Designing a minibinder against HisF from Methanococcus maripaludis

This site on HisF, a subunit of imidazole glycerol phosphate synthase, posed a problem of mixed chemistry. Its helices and loops presented hydrophobic side chains among charged groups and backbone atoms, so a binder had to cover the greasy parts while giving the polar ones suitable partners. All structures and outcomes here were computed, and no affinity was measured.

Target sequence: MLTKRIIPCLDIKEGRVVKGTNFVELKDAGDPVELSKIYNEQGADELVFLDITASFEKRGIIIDVVKRTAEQVFIPLTVGGGIKTVDDFRKILRAGADKISINTSAVKTPKLIKEASEIFGTQCVVVAMDVKRNYITNPRDENLKDKNVFETKHGSCWFEVYIYGGREGTGIDAIEWAKKVEILGAGEILLTSMDADGTKDGYDLVLTRAISEKVKLPIIASGGCGNAKHVVDAFKDGKADAALMASILHYRECTVNDLKKEVEKNNIPVRF

Starting binder, 69 residues: MSLAEQVKAKIDRMINNLMTHARNLETAERILEQLQRLERYFKGNPEIRKIVQEGIEYMEEEVRELERQ

Predicted starting complex, target first:
């Protein structure tokens, strides 16, 4: 019986947590190590660090954060942001991370997925997919012939892969990209809906289910979490294997344990 | 889970990745290096240090075997 996972995400810039927290009792509320310990104590199954530092020259800062975290927190740790090469994987994994998340570099150089998987193991390679809906206004558009189209309450759409932190659309169909990353040897997909991100209106269940039904890889649902019910929806309707969230935990609207209690109440297997 | 159980689970997870997905010198040396850091970090905790030392002994043999390949 496979248990569903609850995964807090920390956005880190120059070694500091940047999306704000409501942990006023912390001596240093921006310290990712302290926040990681809190979520571990609340029962987090894994953690994600997303490094949004803009410079390779500052890579040593996130490496130091990873080392300090790995001495005190022993649940799986995924690190993403600006990772471009096998050597980048090696350095961060040697610092104590369990998994590496790549988006832009995977899209631009898909061979990196295969090379990293062969060297470090499938379990270490997470492909992050930032995905935006493209609603169809002209059903006779020739560009739609190679797209997977889905019906939503807002119209028909296809799902497009975005890179560079959501700044650039690629024209790549998200379903086809998910299939490709599975073939290339990725171990997991971190699936973020750009449309749902930040809304607190729930995960994009059409997207999440569409991906989950087309690949065997574990899917981490991301973007849009506003409460425990949204997590349940991601598991039941989205068919996700894990749910990632940030703000509802950082602002102390609920704990990881609170989320797990609601998941269990809905007859979904979860580890306490 | 106790801290000792958490450390053991992490060690088991790393060894499982080696044995099932990436049985190579890169992965074995990485695991050994991490265990050595944990041993230093936990030198004041005999229970955890013993768990880590058992992992180190296992990984030292795996590194030797992979070096012979």
């Amino acid at each position: 019986m496979l248990t569903k996972r609850i995964i807090p995400c920390l956005d880190i810039k120059e070694g500091r947590v940047v999306k704000g927290t409501n942990f006023v009792e912390l001596k240093d509320a921006g310290d990712p190590v302290e926040l990681s310990k809190i979520y571990n104590e609340q029962g987090a199954d894994e953690l994600v660090f997303l490094d949004i530092t803009a410079s390779f020259e500052k890579r040593g800062i996130i490496i130091d954060v990873v080392k300090r975290t790995a001495e005190q927190v022993f649940i799986p740790l995924t690190v993403g942001g600006g990772i471009k090469t096998v050597d980048d994987f090696r350095k961060i994994l040697r610092a104590g991370a369990d998994k590496i998340s790549i988006n832009t570099s995977a899209v631009k150089t898909p061979k990196l997925i295969k090379e990293a998987s062969e060297i470090f193991g499938t379990q270490c390679v997470v492909v992050a997919m930032d995905v935006k809906r493209n609603y169809i206004t002209n059903p006779r558009d020739e560009n739609l012939k190679d797209k997977n189209v889905f019906e939503t309450k807002h119209g028909s759409c296809w799902f497009e892969v975005y890179i560079y932190g959501g700044r650039e659309g690629t024209g790549i169909d998200a379903i086809e990209w998910a299939k490709k990353v599975e073939i290339l040897g990725a171990g997991e997909i971190l699936l973020t809906s750009m449309d749902a991100d930040g809304t607190k209106d729930g995960y994009d269940l059409v997207l999440t289910r569409a991906i989950s039904e087309k690949v065997k890889l574990p899917i981490i649902a991301s973007g849009g979490c506003g409460n425990a019910k949204h997590v349940v929806d991601a598991f039941k309707d989205g068919k996700a294997d894990a749910a990632l969230m940030a703000s509802i935990l950082h602002y102390r609207e609920c704990t990881v344990n609170d989320l797990k209690k609601e998941v269990e109440k809905n007859n979904i297997p979860v580890r306490f | 889970m106790s801290l000792a159980e958490q450390v053991k689970a992490k060690i088991d997870r790393m060894i499982n990745n080696l044995m099932t997905h990436a049985r190579n010198l890169e992965t074995a040396e990485r695991i050994l290096e991490q265990l050595q850091r944990l041993e230093r970090y936990f030198k004041g905790n005999p229970e955890i240090r013993k768990i880590v030392q058992e992992g180190i002994e296992y990984m030292e043999e795996e590194v030797r075997e992979l070096e012979r390949q």

The binder met the target with two helices and their connecting loop. Leu3, Gln6, Val7, Lys10 and Arg13 of helix 1, with Leu38 and Phe42 of helix 2, gathered around the target's Phe74. The binder's loop and the start of helix 2 lay against target Ile119 and Phe120, and much of helix 2 ran past target Arg90 to Ala95.

Mutant 1. N17D replaced the binder's Asn17, a helix 1 residue that only grazed target Phe120, Gln123 and Cys124. Predicted affinity was higher. Asp17 settled against Gln123, perhaps because a carboxylate suited the neighboring amide, although no new hydrogen bond appeared to support that idea. This became the best design so far, and N17D was carried forward.

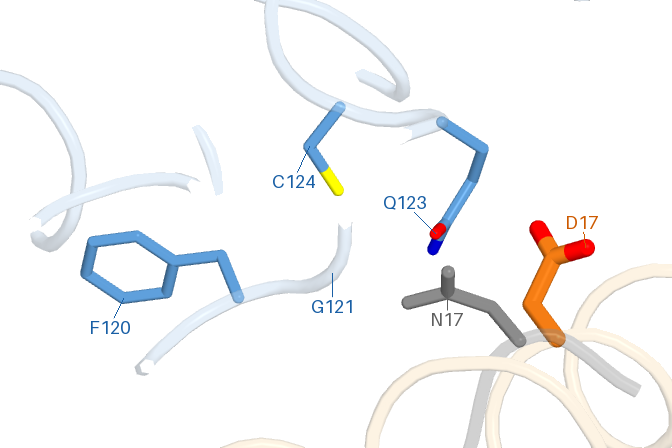
N17D near Phe120, Gly121, Gln123 and Cys124, with the old side chain in gray, the new one in orange and target residues in blue. The close-ups each come from a single predicted structure, whose polar contacts are dashed; the discussion ignores those that don't recur across predictions.

Mutant 2. D17S+L38Q changed Asp17, which rested on target Gln123, and Leu38 of helix 2, which lay against target Phe74. The pair was predicted to be very harmful. Ser17 hydrogen-bonded to Gln123, but Gln38 hardly reached Phe74, and the binder's Lys10 lost its salt bridge to target Asp98. A polar amide was probably a poor substitute for leucine beside the ring, though the replacements were not separated.

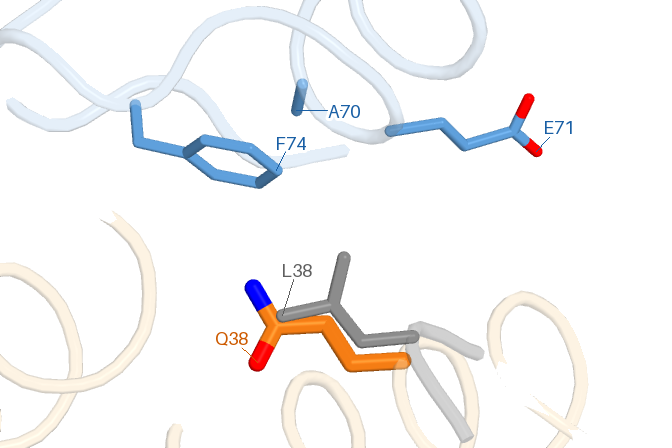
L38Q with target Ala70, Glu71 and Phe74.

Mutant 3. V7A+R13I altered helix 1. Val7 had touched target Phe74, while Arg13 had hydrogen-bonded to that residue's backbone, leaned on Pro76 and paired with Asp98. This mutant was expected to be a much weaker binder. Neither new side chain kept a steady contact. The binder's Asp17 and Ala22 also left the target, while its Leu18 met Gln123, suggesting that the helix had shifted. Either replacement could have been responsible.

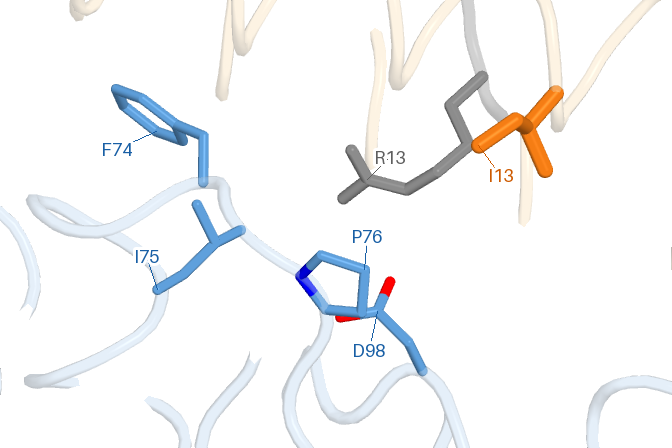
R13I with target Phe74, Ile75, Pro76 and Asp98.

Mutant 4. Q6H+R37G replaced Gln6, which hydrogen-bonded to target Asn40 and touched Phe74, and Arg37 of helix 2, which bonded to the backbone of target Arg94 and Ala95. Together they were predicted to destabilize the complex severely. His6 stayed on Phe74 without the Asn40 bond, and Gly37 made no lasting contact. The binder's Thr27 gained a bond to the Ile119 backbone, but its Glu29 lost a salt bridge to Arg94. The missing polar anchors, or glycine's tendency to loosen helices, could explain the result.

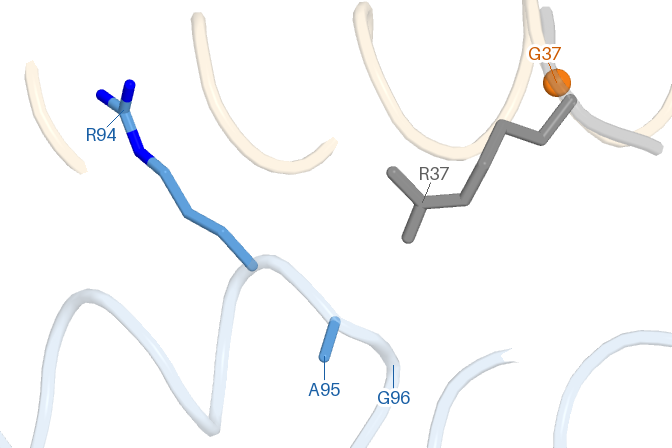
R37G with target Arg94, Ala95 and Gly96.

Mutant 5. D17W put a large aromatic side chain where Asp17 had met target Gln123. Predicted affinity was far lower. Trp17 nevertheless hydrogen-bonded to the Phe120 backbone and lay against Gly121 and Gln123, so the contacts did not explain the outcome. The indole may have been too bulky to fit comfortably, or the negative charge may have mattered.

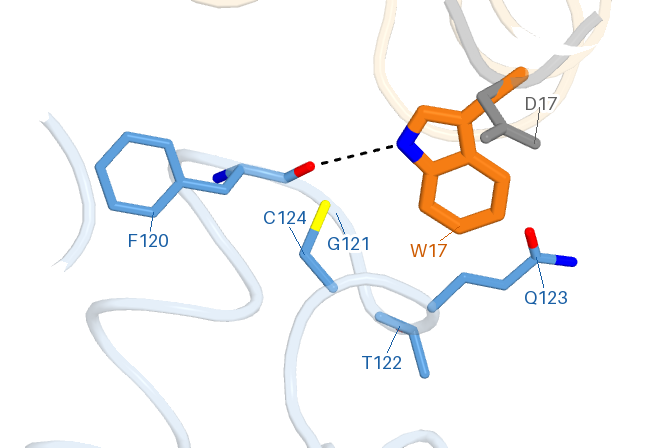
D17W beside the target segment from Phe120 to Cys124.

Mutant 6. R37Y+L38H changed neighbors on helix 2: Arg37, bonded to the target backbone at Arg94 and Ala95, and Leu38, seated on target Phe74. The computed effect was strongly destabilizing. Tyr37 turned to Glu71 and hydrogen-bonded there, while His38 touched Phe74 and bonded to the Ala70 backbone. The binder's Lys10 and Glu29 lost their salt bridges to Asp98 and Arg94, respectively. The new bonds apparently could not make up for those given up.

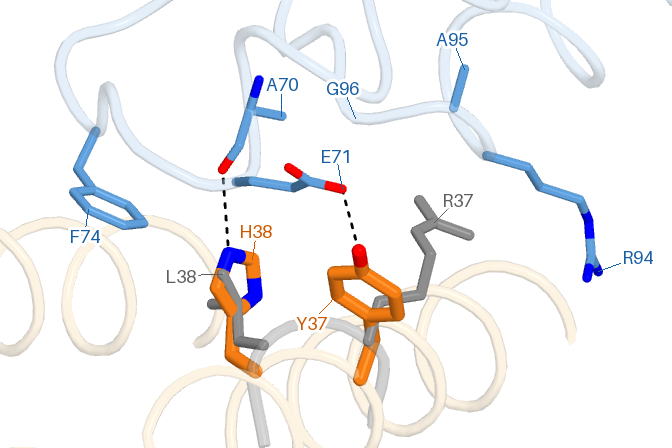
R37Y+L38H with target Ala70, Glu71, Phe74, Arg94, Ala95 and Gly96.

Mutant 7. R13Y+F42L replaced Arg13, the partner of target Phe74, Pro76 and Asp98, and Phe42 of helix 2, which also touched Phe74. A much weaker binder was predicted. Leu42 still reached Phe74, but Tyr13 merely brushed Gln123, and the binder's Asp17 and Ala22 lost their contacts. As in mutant 3, a hydrophobic residue at 13 coincided with a change in the cover of Phe74, leaving the cause ambiguous.

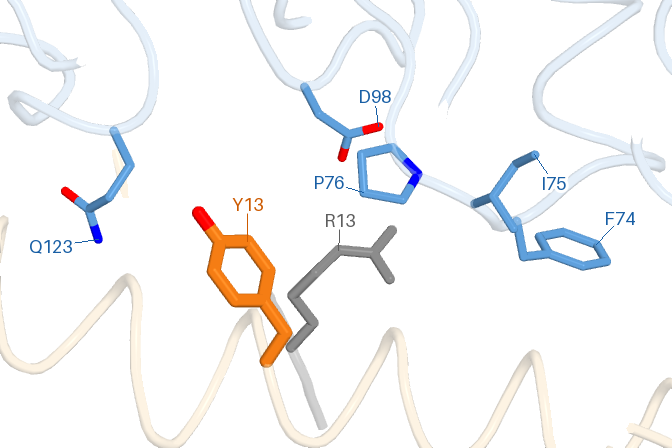
R13Y with target Phe74, Pro76, Asp98 and Gln123.

Mutant 8. E26Q+R37F removed charges from helix 2. Glu26 had formed salt bridges with target Arg90 and Arg94 and touched Ile119 and Phe120, while Arg37 had held the backbone of Arg94 and Ala95. The combination was predicted to be highly harmful. No reliable binding arrangement emerged, so new contacts could not be assigned. Glutamine could not form a salt bridge, nor could a phenyl ring donate hydrogen bonds, and either loss may have contributed.

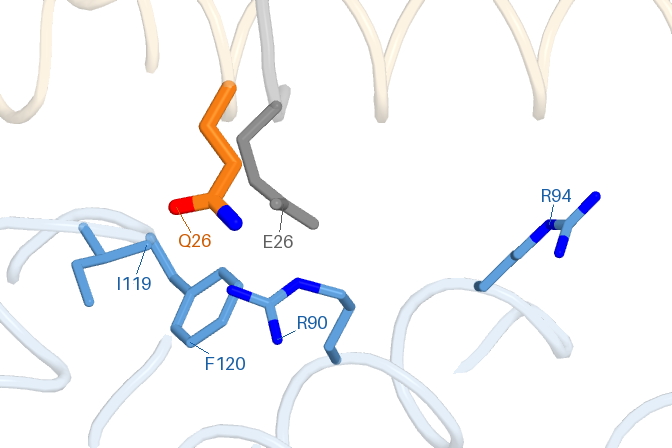
E26Q with target Arg90, Arg94, Ile119 and Phe120.

Mutant 9. D17S+Y41F changed Asp17, next to target Gln123, and Tyr41 of helix 2, which lay across target Glu71 and Gln72. Predicted affinity was lower. Ser17 again bonded to Gln123, and Phe41 kept only the Glu71 contact. Either the carboxylate or the tyrosine hydroxyl may have been useful on this polar surface. The milder drop than in mutant 2, which shared D17S, suggested that L38Q had done damage there.

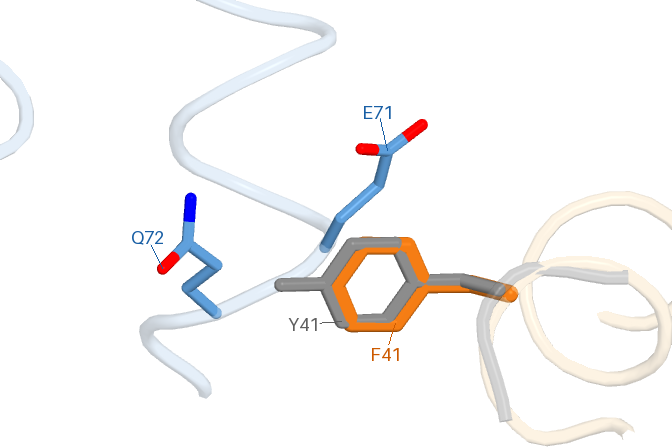
Y41F with target Glu71 and Gln72.

Mutant 10. E26D+R37G shortened Glu26, which spanned target Arg90, Arg94, Ile119 and Phe120, and removed the Arg37 side chain that bonded to the Arg94 and Ala95 backbone. The complex was predicted to be much less stable. Asp26 retained just the Arg90 salt bridge, Gly37 had no steady partner, and the binder's Glu29 let go of Arg94. Every mutant lacking Arg37 had now fared badly, which implicated it, although it was never replaced alone.

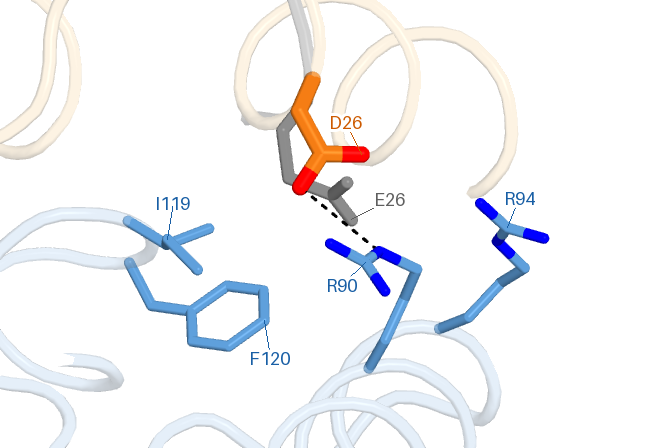
E26D with target Arg90, Arg94, Ile119 and Phe120.

Mutant 11. K10R+L38M made conservative replacements of Lys10, which lay on target Phe74 and paired with Asp98, and Leu38, also on Phe74. The result was expected to be a weaker binder. Arg10 kept lysine's contacts and added a hydrogen bond to the Gly96 backbone, and Met38 stayed on Phe74. Nothing in these contacts accounted for the decline, though longer, flexible side chains might have fitted less snugly.

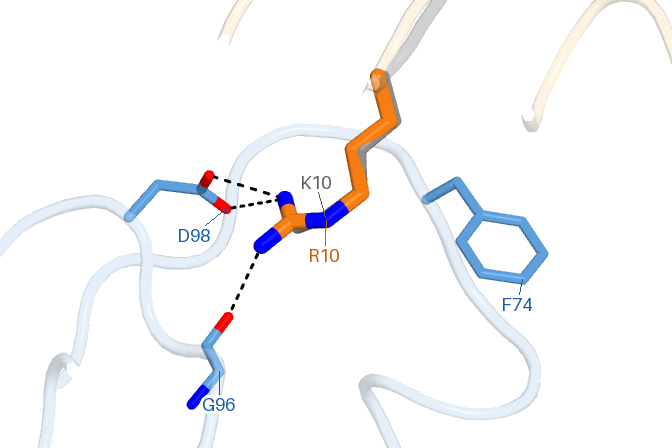
K10R with target Phe74, Gly96 and Asp98.

Mutant 12. L38E alone put an acid in place of the leucine that rested on target Phe74. It was predicted to be very harmful, and the binder could no longer be placed with confidence. A carboxylate would probably be costly to bury beside Phe74 and might also repel the target's nearby Glu71. This single replacement gave the clearest evidence that position 38 favored a nonpolar side chain.

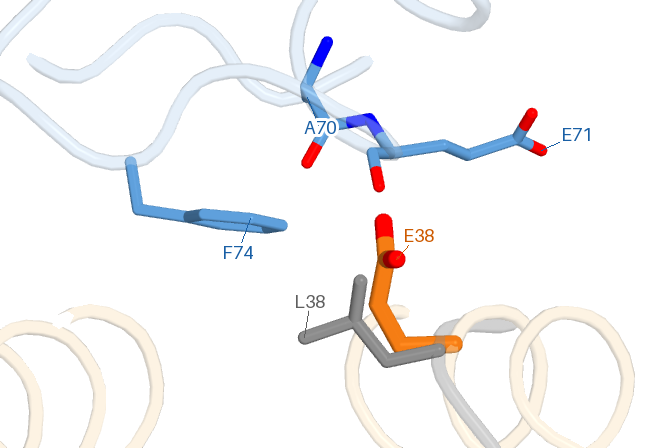
L38E, laid onto the earlier design's pose, with target Ala70, Glu71 and Phe74.

Mutant 13. R13D+E29D reversed the charge of Arg13, which engaged target Phe74, Pro76 and Asp98, and shortened Glu29 of helix 2, which paired with target Arg94. The pair was predicted to be harmless, with no real gain. Asp13 had no stable contact and Asp29 only skimmed Arg94, so the original salt bridges apparently added little, perhaps because water competed for them. Neither replacement was kept.

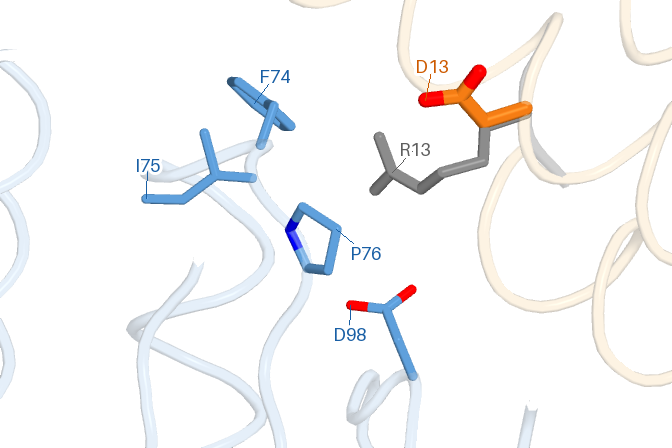
R13D with target Phe74, Ile75, Pro76 and Asp98.

Mutant 14. Q6I replaced the helix 1 glutamine that hydrogen-bonded to target Asn40 and touched Phe74. Predicted affinity fell sharply, and the modelled binder found no dependable position. Isoleucine could not bond to Asn40, and its branched shape may have fitted poorly. Since His6 had also lacked that bond in mutant 4, the position seemed to need more than contact with Phe74.

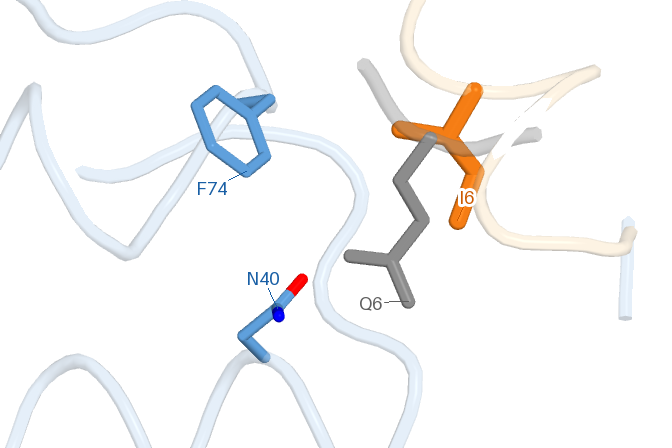
Q6I with target Asn40 and Phe74.

Mutant 15. R13Q put a neutral amide in place of the arginine that contacted target Phe74, Pro76 and Asp98. Predicted affinity was essentially unchanged. Gln13 made no persistent contact, so Arg13's interactions looked dispensable. The losses in mutants 3 and 7 therefore probably came from V7A and F42L, from hydrophobic side chains at 13, or from both. The best design so far retained Arg13.

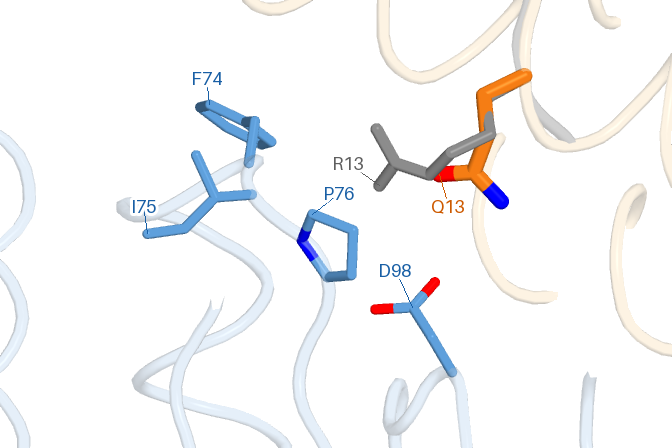
R13Q with target Phe74, Ile75, Pro76 and Asp98.

Mutant 16. H21Y+T27N changed His21 at the end of helix 1, which touched target Gln123, and Thr27 of helix 2, which in this design only grazed target Ile119 and Phe120. The pair was predicted to stabilize the complex. Tyr21 covered both Thr122 and Gln123, and Asn27 hydrogen-bonded to the Ile119 backbone. The binder's Glu26 gave up Arg94, Ile119 and Phe120 but kept Arg90. The broader ring, the amide's bond or both may have outweighed those losses. Both replacements joined N17D in the best design so far.

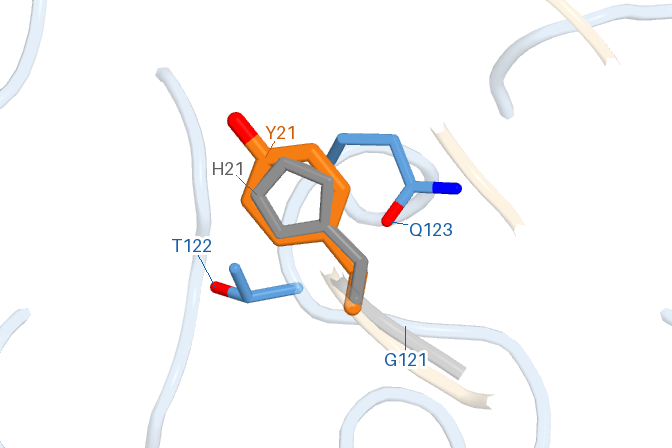
H21Y with target Gly121, Thr122 and Gln123.

Mutant 17. N24I+F42I replaced Asn24 in the binder's loop, which hydrogen-bonded to the target's Ile119 backbone, and Phe42, which touched target Phe74. This was expected to bind more weakly than mutant 16. Ile24 lay against Ile119 without the hydrogen bond, and Ile42 no longer held Phe74. Either the lost bond or the shorter reach at 42 could have been the cause, and neither replacement was kept.

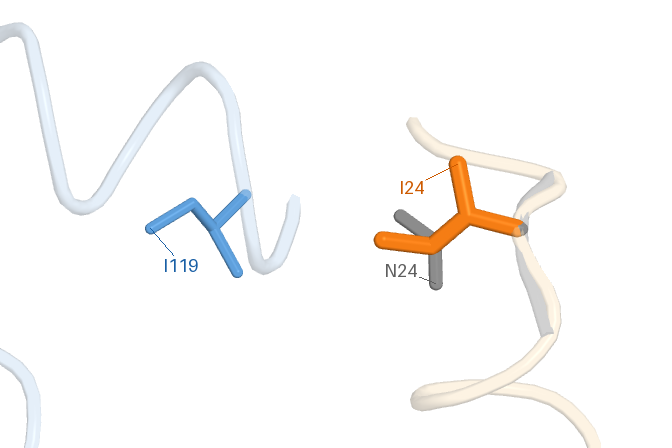
N24I with target Ile119.

The best design overall was mutant 16, carrying N17D+H21Y+T27N. It was predicted to be a much stronger binder than the starting design, with a confidently modelled interface.

Final sequence: MSLAEQVKAKIDRMINDLMTYARNLENAERILEQLQRLERYFKGNPEIRKIVQEGIEYMEEEVRELERQ

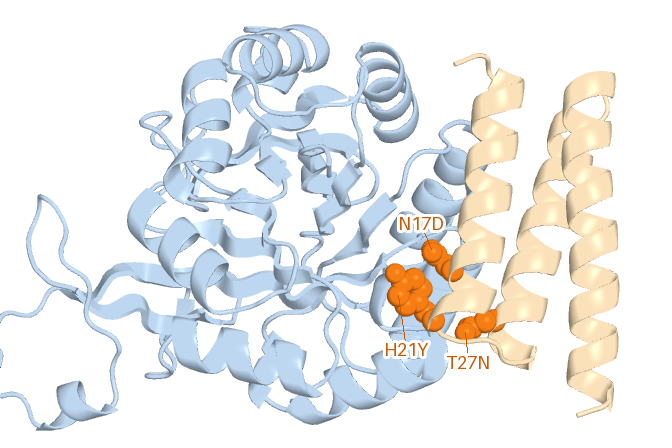
The final complex, with the target in pale blue, the binder in pale orange and side chains that differ from the start as orange spheres.

The predictions favored a close, mostly nonpolar enclosure of target Phe74 by the binder's Leu3, Val7, Leu38 and Phe42, with Lys10 alongside reaching Asp98. Charge at 38 was clearly disfavored, and mutants with polar residues there or smaller ones at 7 or 42 also fared worse, though each carried another replacement. Around this core, the predictions favored hydrogen-bonding side chains: Gln6 for target Asn40 and, on evidence from paired replacements, Arg37 for the backbone of Arg94 and Ala95 and Asn24 for that of Ile119.

Along target Ile119 to Gln123, the preferred set was a small acid at binder position 17, where tryptophan did badly, and tyrosine at 21 together with asparagine at 27. Glu26 facing target Arg90 and Tyr41 facing Glu71 and Gln72 looked worth keeping, though neither was tested alone. Position 13 tolerated glutamine or aspartate, while hydrophobic residues there remained suspect. The main things to avoid were polar groups in the nonpolar cover of Phe74, hydrophobic replacements for the hydrogen-bonding anchors, and bulk added merely to gain contacts.